Fitting a nanobody to holo-[acyl-carrier-protein] synthase

This site on holo-[acyl-carrier-protein] synthase, from Terrabacteria group bacteria, mixes leucines and aromatic rings with charged side chains. A binder has to cover the greasy parts without stranding the polar ones, which need new partners when water leaves. All structures and binding outcomes here are computational estimates, and none has been measured.

The target: MIKGIGIDICQISRMSLDLYKKILTHEEILLYNDLKHEQRKKEFLAGRFSAKEAIYKALSALEKDIYMQDIVILYDDKNKPYVSKPIYKDKHIWISISHEKEYAIAQAIVESIEK

The starting nanobody: QVQLQESGGGLVQAGGSLRLSCAASGRSFSDHAVGWYRQAPGKERELVATISADLDTDYADSVRGRFTIARDNAKNTVYLQMNSLNPEDTAVYYCNAVESNYATLRFKRYWGQGTQVTVSS

The predicted pose of the binder on its target:
């Protein structure tokens, strides 16, 4: 059963590189630090910002106090983004992130887990 | 591909110091971000320090002020200087190199085999 849905869109050009420590966790900073170009850094930050905003919106009826630093988004073996933290026993957070030249967009779906 | 080899681990008394090395072979990783992770028995692997190609560093709160990450690109090596060690620092330490694909924003990660650090009280 789907318990929540969130979507967020972010204009990449508005992303300031000064925000990376507010948006990214240490694990994500490792990935960010491999990006050479300012534009790619902004795309990464915009993608993370929009994804974490989408997750917040999808969780809003279920979880009141979740912040950017509570969320870790890494890449799985197929190089798809996934939520590494938080992990719940009773639900799963699905995400998708896309961007093109001007915008990053992310969607989050919270699904109940039956055991 | 990049092959990573950690060295410099061993047994040290509490309050002591060790310097770990992560040497790369196969090709240079001087243009890539590198992180040091550790995994204690029964615990999840955790990131302790990162360094970018531009020498920007980041540290976990548990090691900030005690550990220093540095790189020597002429030797294709990244170091972790660990000072004021305590028994809670006992773990296998791994280095991890990141390779990004700028066209797709995809990341490839390369791991070493690890080096054991044991801190006795």
């Amino acid at each position: 059963m789907i318990k929540g849905i969130g979507i967020d869109i972010c204009q990449i050009s508005r992303m300031s590189l000064d925000l990376y420590k507010k948006i990214l966790t240490h694990e994500e900073i490792l990935l960010y630090n491999d990006l050479k170009h300012e534009q790619r850094k902004k795309e990464f930050l915009a993608g993370r910002f929009s994804a974490k905003e989408a997750i917040y919106k999808a969780l809003s009826a279920l979880e009141k106090d979740i912040y950017m630093q509570d969320i870790v988004i890494l890449y799985d073996d197929k190089n798809k983004p996934y939520v590494s933290k938080p992990i719940y026993k009773d639900k799963h957070i699905w995400i998708s992130i896309s961007h093109e030249k001007e915008y990053a967009i992310a969607q989050a779906i919270v699904e109940s887990i039956e055991k | 591909q990049v092959q990573l080899q950690e060295s410099g681990g061993g047994l040290v008394q509490a309050g002591g110091s060790l310097r770990l090395s992560c040497a790369a072979s196969g090709r240079s990783f001087s243009d890539h971000a590198v992180g040091w992770y550790r995994q204690a028995p029964g615990k999840e692997r955790e990131l302790v320090a990162t360094i970018s190609a531009d020498l920007d560093t980041d540290y976990a709160d548990s090691v900030r002020g005690r550990f220093t990450i540095a790189r020597d690109n002429a030797k294709n090596t990244v170091y972790l200087q660990m000072n004021s060690l305590n028994p809670e620092d006992t773990a296998v330490y791994y280095c991890n190199a990141v390779e990004s694909n700028y066209a797709t924003l995809r990341f490839k990660r390369y791991w070493g085999q690890g080096t054991q650090v044991t801190v006795s009280s």

Numbering is sequential along each chain, with no antibody scheme. Edits are always in the nanobody, and the residues they touch are the target's. Each mutant is built on and compared with the template, the best design so far.

The first mutant is D31S+F107L. D31, in CDR1, makes a backbone hydrogen bond to target K36. F107, in CDR3, rests against L31, L35, F44 and Y75, and its backbone bonds to N79. The pair comes out far behind in the prediction, with no reliable binding mode. Leucine may underfill that hydrophobic patch, though either edit could be responsible.

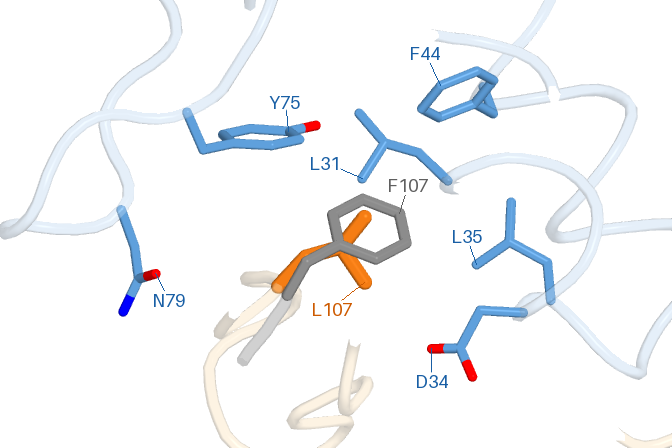
F107L near target L31, L35, F44 and Y75, with the old side chain gray, the new one orange and target residues blue. In every panel, a dashed line is a polar contact in that particular model; a bond that most other predictions lack is treated as absent in the text.

R106T changes a CDR3 arginine that leans on target N79. It comes out ahead in the prediction and becomes the template. Threonine touches both Y75 and N79, and the binder's L105 gains contact with F44 and a backbone bond to Y75. Hydrogen bonds from Y102 to K36 and F107 to N79 are lost. A shorter side chain may let the loop settle differently.

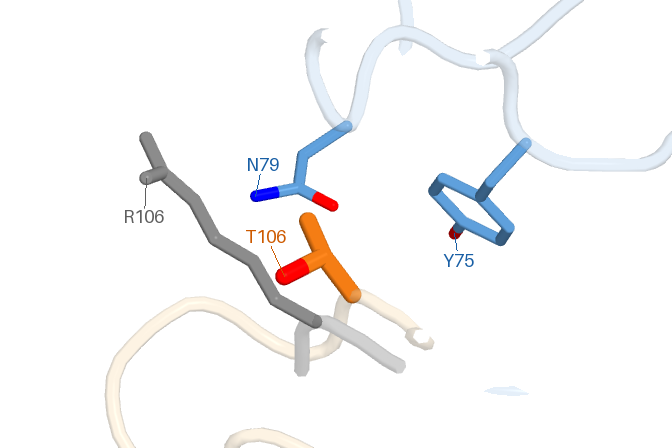
R106T beside target Y75 and N79.

D31H+D58L replaces the aspartate at target K36 and a CDR2 aspartate that hydrogen-bonds to H26 and touches I29. The prediction puts it far behind, without a dependable pose. Leucine cannot keep the side-chain bond to H26, but the two edits' effects are inseparable.

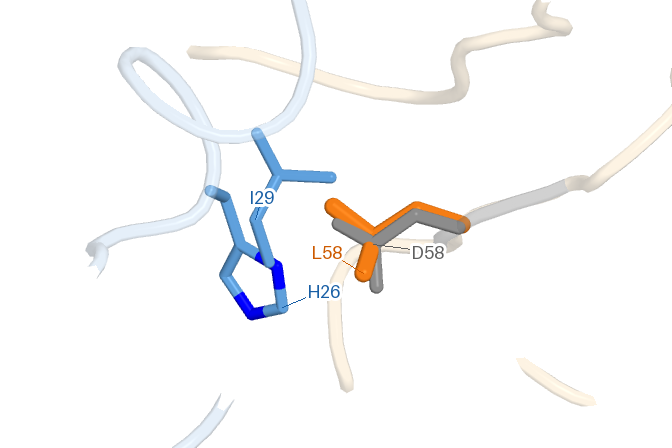
D58L by target H26 and I29, overlaid on the earlier design's pose.

In Y59H+S100L, the CDR2 tyrosine only grazes target H26, while the CDR3 serine bonds to D34 through both backbone and side chain. This mutant falls far behind and finds no convincing placement. Losing the serine hydroxyl beside a carboxylate is a plausible cause.

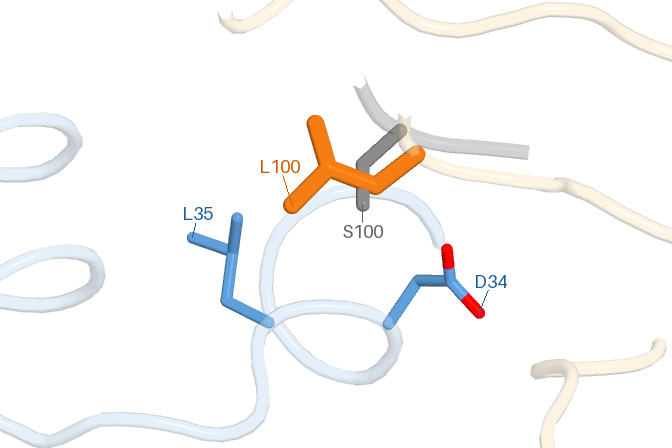
S100L near target D34 and L35.

D31Y+L105F+F107G alters the K36 contact and the hydrophobic part of CDR3, where L105 meets target L35, E43, F44 and H99 and F107 covers the neighboring patch. It comes out far behind, its pose uncertain. Glycine removes a whole ring, which probably hurts, but it is only one of three edits.

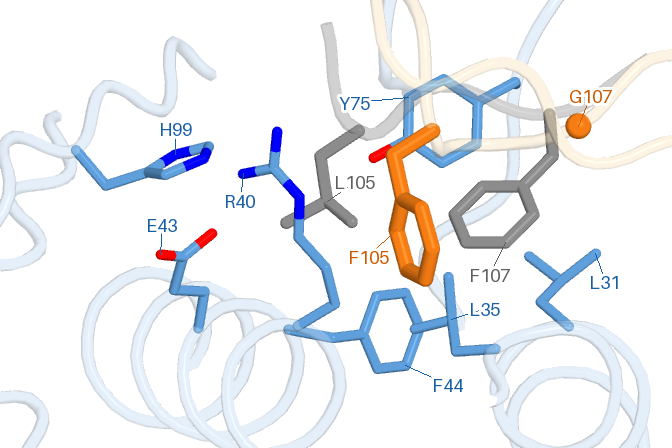
L105F and F107G near target L31, L35, F44 and Y75, overlaid on the earlier design's pose.

D58Y alone swaps the aspartate at target H26 and I29 for a ring. The prediction places it far behind, with no trustworthy pose. In this template, the lost hydrogen bond or the added bulk may be costly.

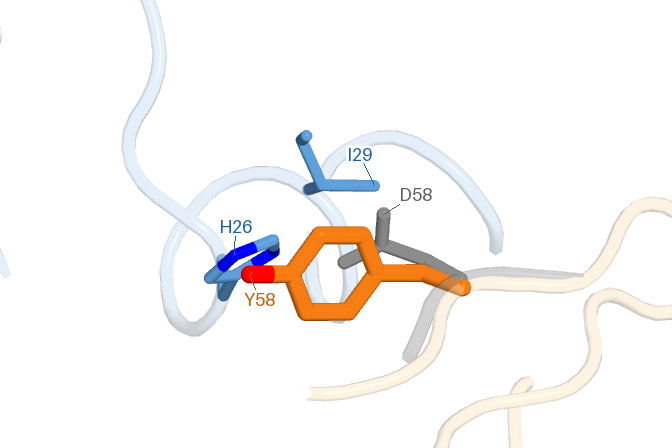
D58Y by target H26 and I29, overlaid on the earlier design's pose.

A53L+Y102H pairs a CDR2 position lacking steady contact with a CDR3 tyrosine that lies along target L35, H37 and R40 and bonds to the K36 backbone. It too lands far behind. With no settled pose, the contacts offer no explanation.

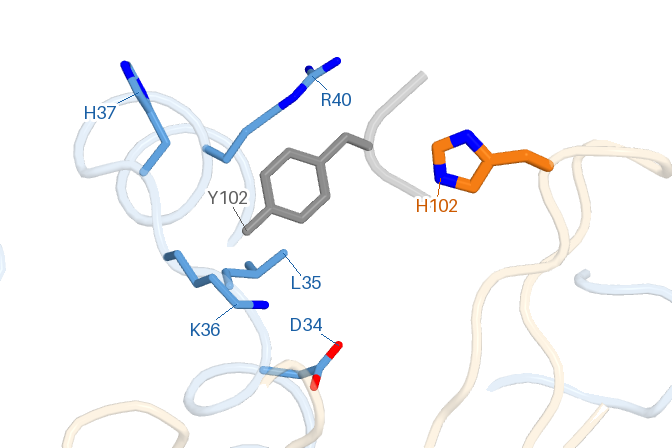
Y102H near target L35, K36, H37 and R40, overlaid on the earlier design's pose.

D31E lengthens the acid that touches target K36. It comes out level in the prediction, so the template stays. The backbone bond survives, and the retained negative charge may suit the nearby lysine.

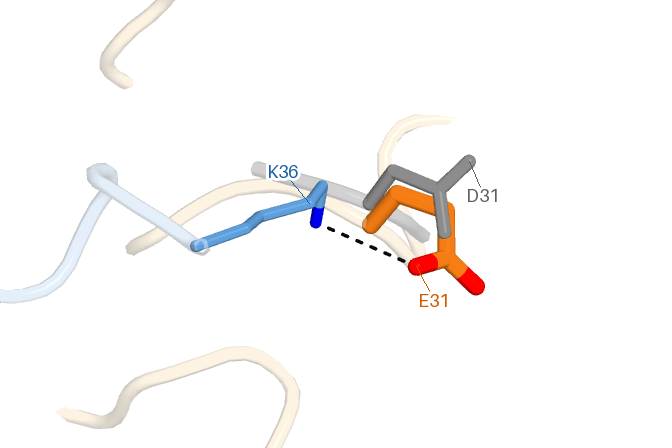
D31E beside target K36.

D58Y+Y102E+R109L edits the aspartate at target H26, the tyrosine along L35 to R40, and a CDR3 arginine that brushes E27, L30, L31 and L74. The trio comes out ahead in the prediction and is carried forward. Y58 rests on H26, and L109 on L31. E102 keeps the tyrosine's hydrogen bonds and adds one to H37, while the framework's Y37 loses its bond to E27. An acid plausibly suits the basic stretch around K36 and R40, as leucine suits L31. No single edit can take the credit, and since D58Y alone fell far behind, its effect seems to depend on context.

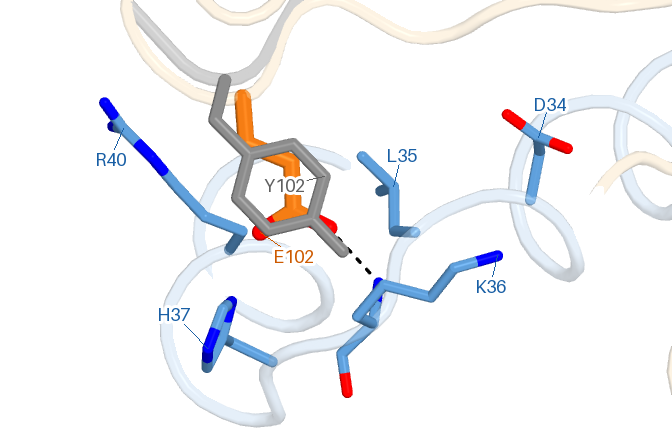
Y102E among target L35, K36, H37 and R40.

F107A+K108S+L109Q rewrites neighbors that cover the hydrophobic patch, N79 and L31 of the target, respectively. The result is behind the template. S108 bonds to N79 and Q109 to the Y75 backbone, but A107 reaches only Y75, and the binder's S100 loses its bond to the D34 backbone. The new polar contacts apparently cannot replace the lost packing.

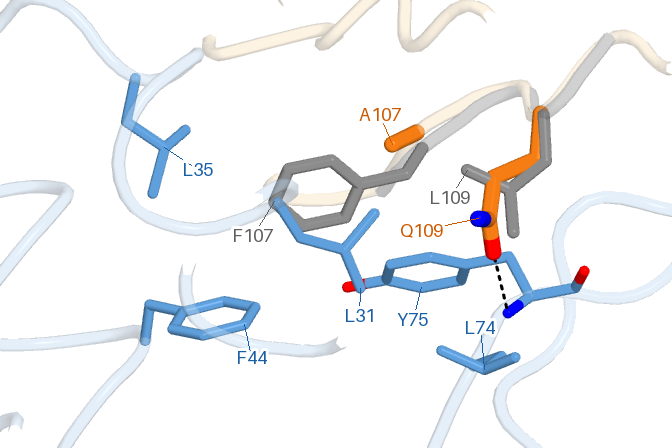
F107A and L109Q near target L31, L35, F44, L74 and Y75.

T106G removes a side chain that now only skims target Y75 and N79. The prediction is about even, and threonine stays. Glycine makes no steady contact, suggesting that the earlier gain came more from removing arginine than from adding threonine.

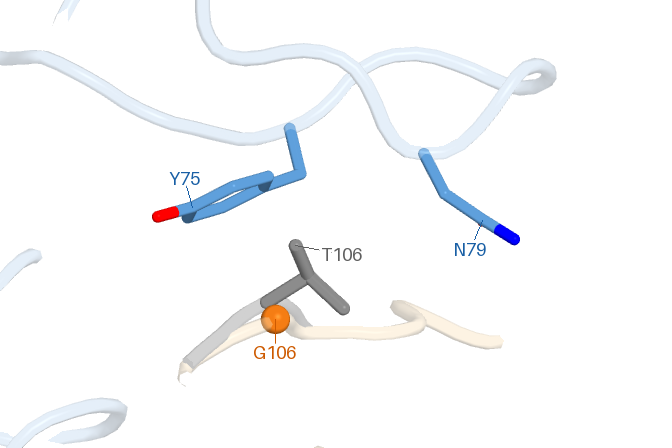
T106G beside target Y75 and N79.

L105Y+F107W enlarges both residues that sit against target L35 and F44. This mutant comes out behind in the prediction. W107 keeps the patch and bonds to the L31 backbone, while Y105 bonds to the F44 backbone but leaves L35 and E43. The larger rings may fit less snugly despite their extra hydrogen bonds.

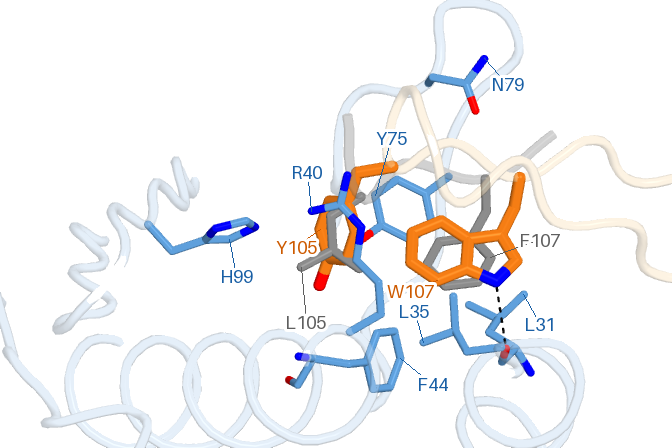
L105Y and F107W near target L31, L35, R40, F44, Y75 and H99.

S100R changes only the serine bonded to target D34. It drops far behind, and no credible pose emerges. Arginine might seem a natural partner for aspartate, but this result, like the mutant containing S100L, suggests room for only a small polar side chain.

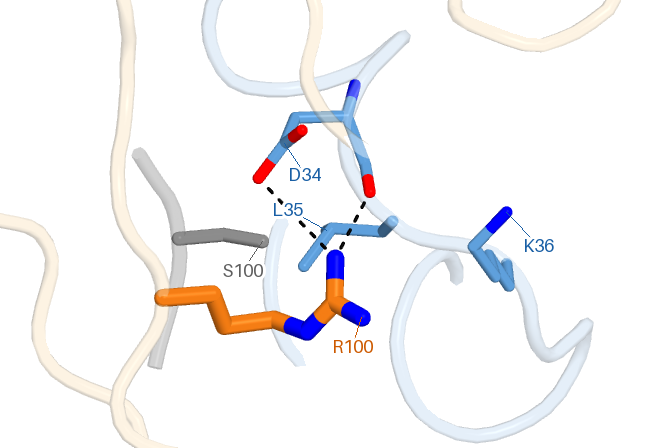
S100R near target D34, L35 and K36.

D31V+V98N edits the K36 contact and a CDR3 valine nestled against target L30, L31 and D34. The prediction leaves it far behind, with no clear binding mode. An amide against leucines is a likely liability, although every mutant lacking an acid at binder position 31 has fared as badly, always alongside other edits.

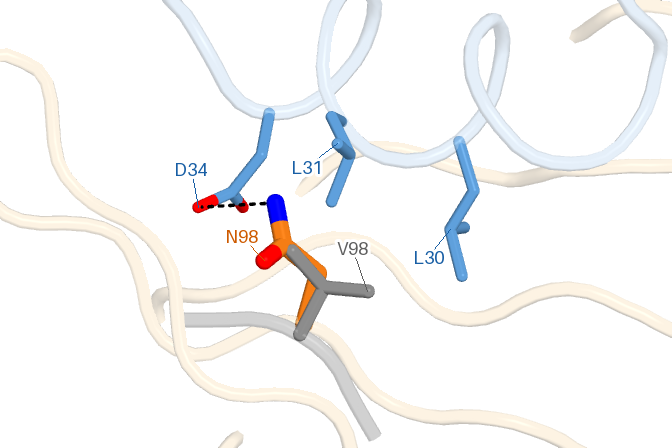
V98N near target L30, L31 and D34.

A33Y+T106Q changes a CDR1 alanine, which touches target L30 and bonds to D34 through its backbone, along with the lightly engaged threonine. It comes out far behind and cannot be placed reliably. Position 106 has accommodated both arginine and glycine, so crowding by tyrosine is the likelier cause.

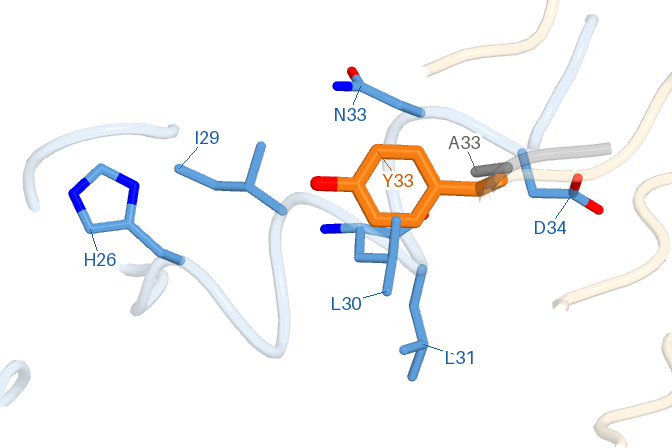
A33Y near target L30, N33 and D34, overlaid on the earlier design's pose.

A53G+A103E changes a CDR2 alanine with no lasting contact and a CDR3 alanine at the fringe of target R40. It comes out ahead in the prediction and becomes the template. G53 still has no steady partner, while E103 bonds to R40 through its backbone. More negative charge near that arginine may help, though glycine could also contribute.

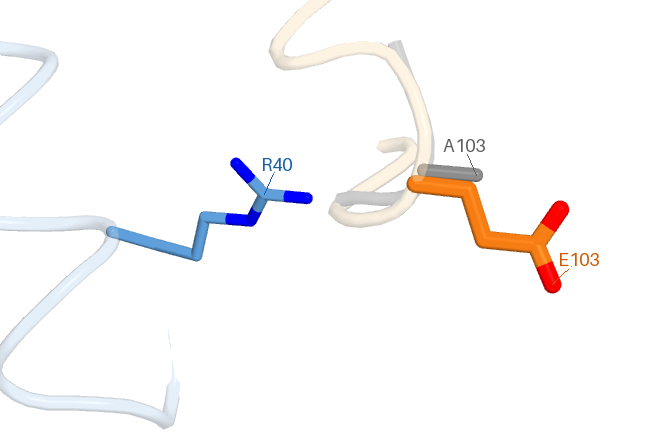
A103E beside target R40.

The best design overall carries A53G+D58Y+Y102E+A103E+R106T+R109L. It comes out far ahead of the start in the prediction, with a confidently modelled interface.

Its sequence: QVQLQESGGGLVQAGGSLRLSCAASGRSFSDHAVGWYRQAPGKERELVATISGDLDTYYADSVRGRFTIARDNAKNTVYLQMNSLNPEDTAVYYCNAVESNEETLTFKLYWGQGTQVTVSS

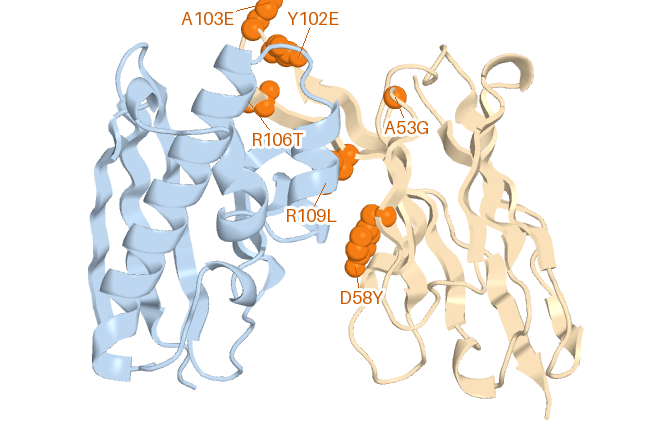
The final complex, with the target pale blue, the binder pale orange and side chains that differ from the start as orange spheres.

The predictions favor a binder that covers target L30, L31, L35, F44 and Y75 with well-fitted hydrophobic side chains: V98, L105, F107 and L109. Target D34 is best met by the small binder residues S100 and A33, with H32 adding a hydrogen bond. Acids at binder positions 31, 102 and 103 appear to suit the stretch around target K36, H37 and R40, though most of that evidence comes from combined edits. Position 106 does well with a small side chain, and Y58 against target H26 is favored only in combination. The changes to avoid are bulk beside target D34, polar groups pressed against its leucines, and shrinking or enlarging the binder's L105 and F107 pair, even when new hydrogen bonds come with the change.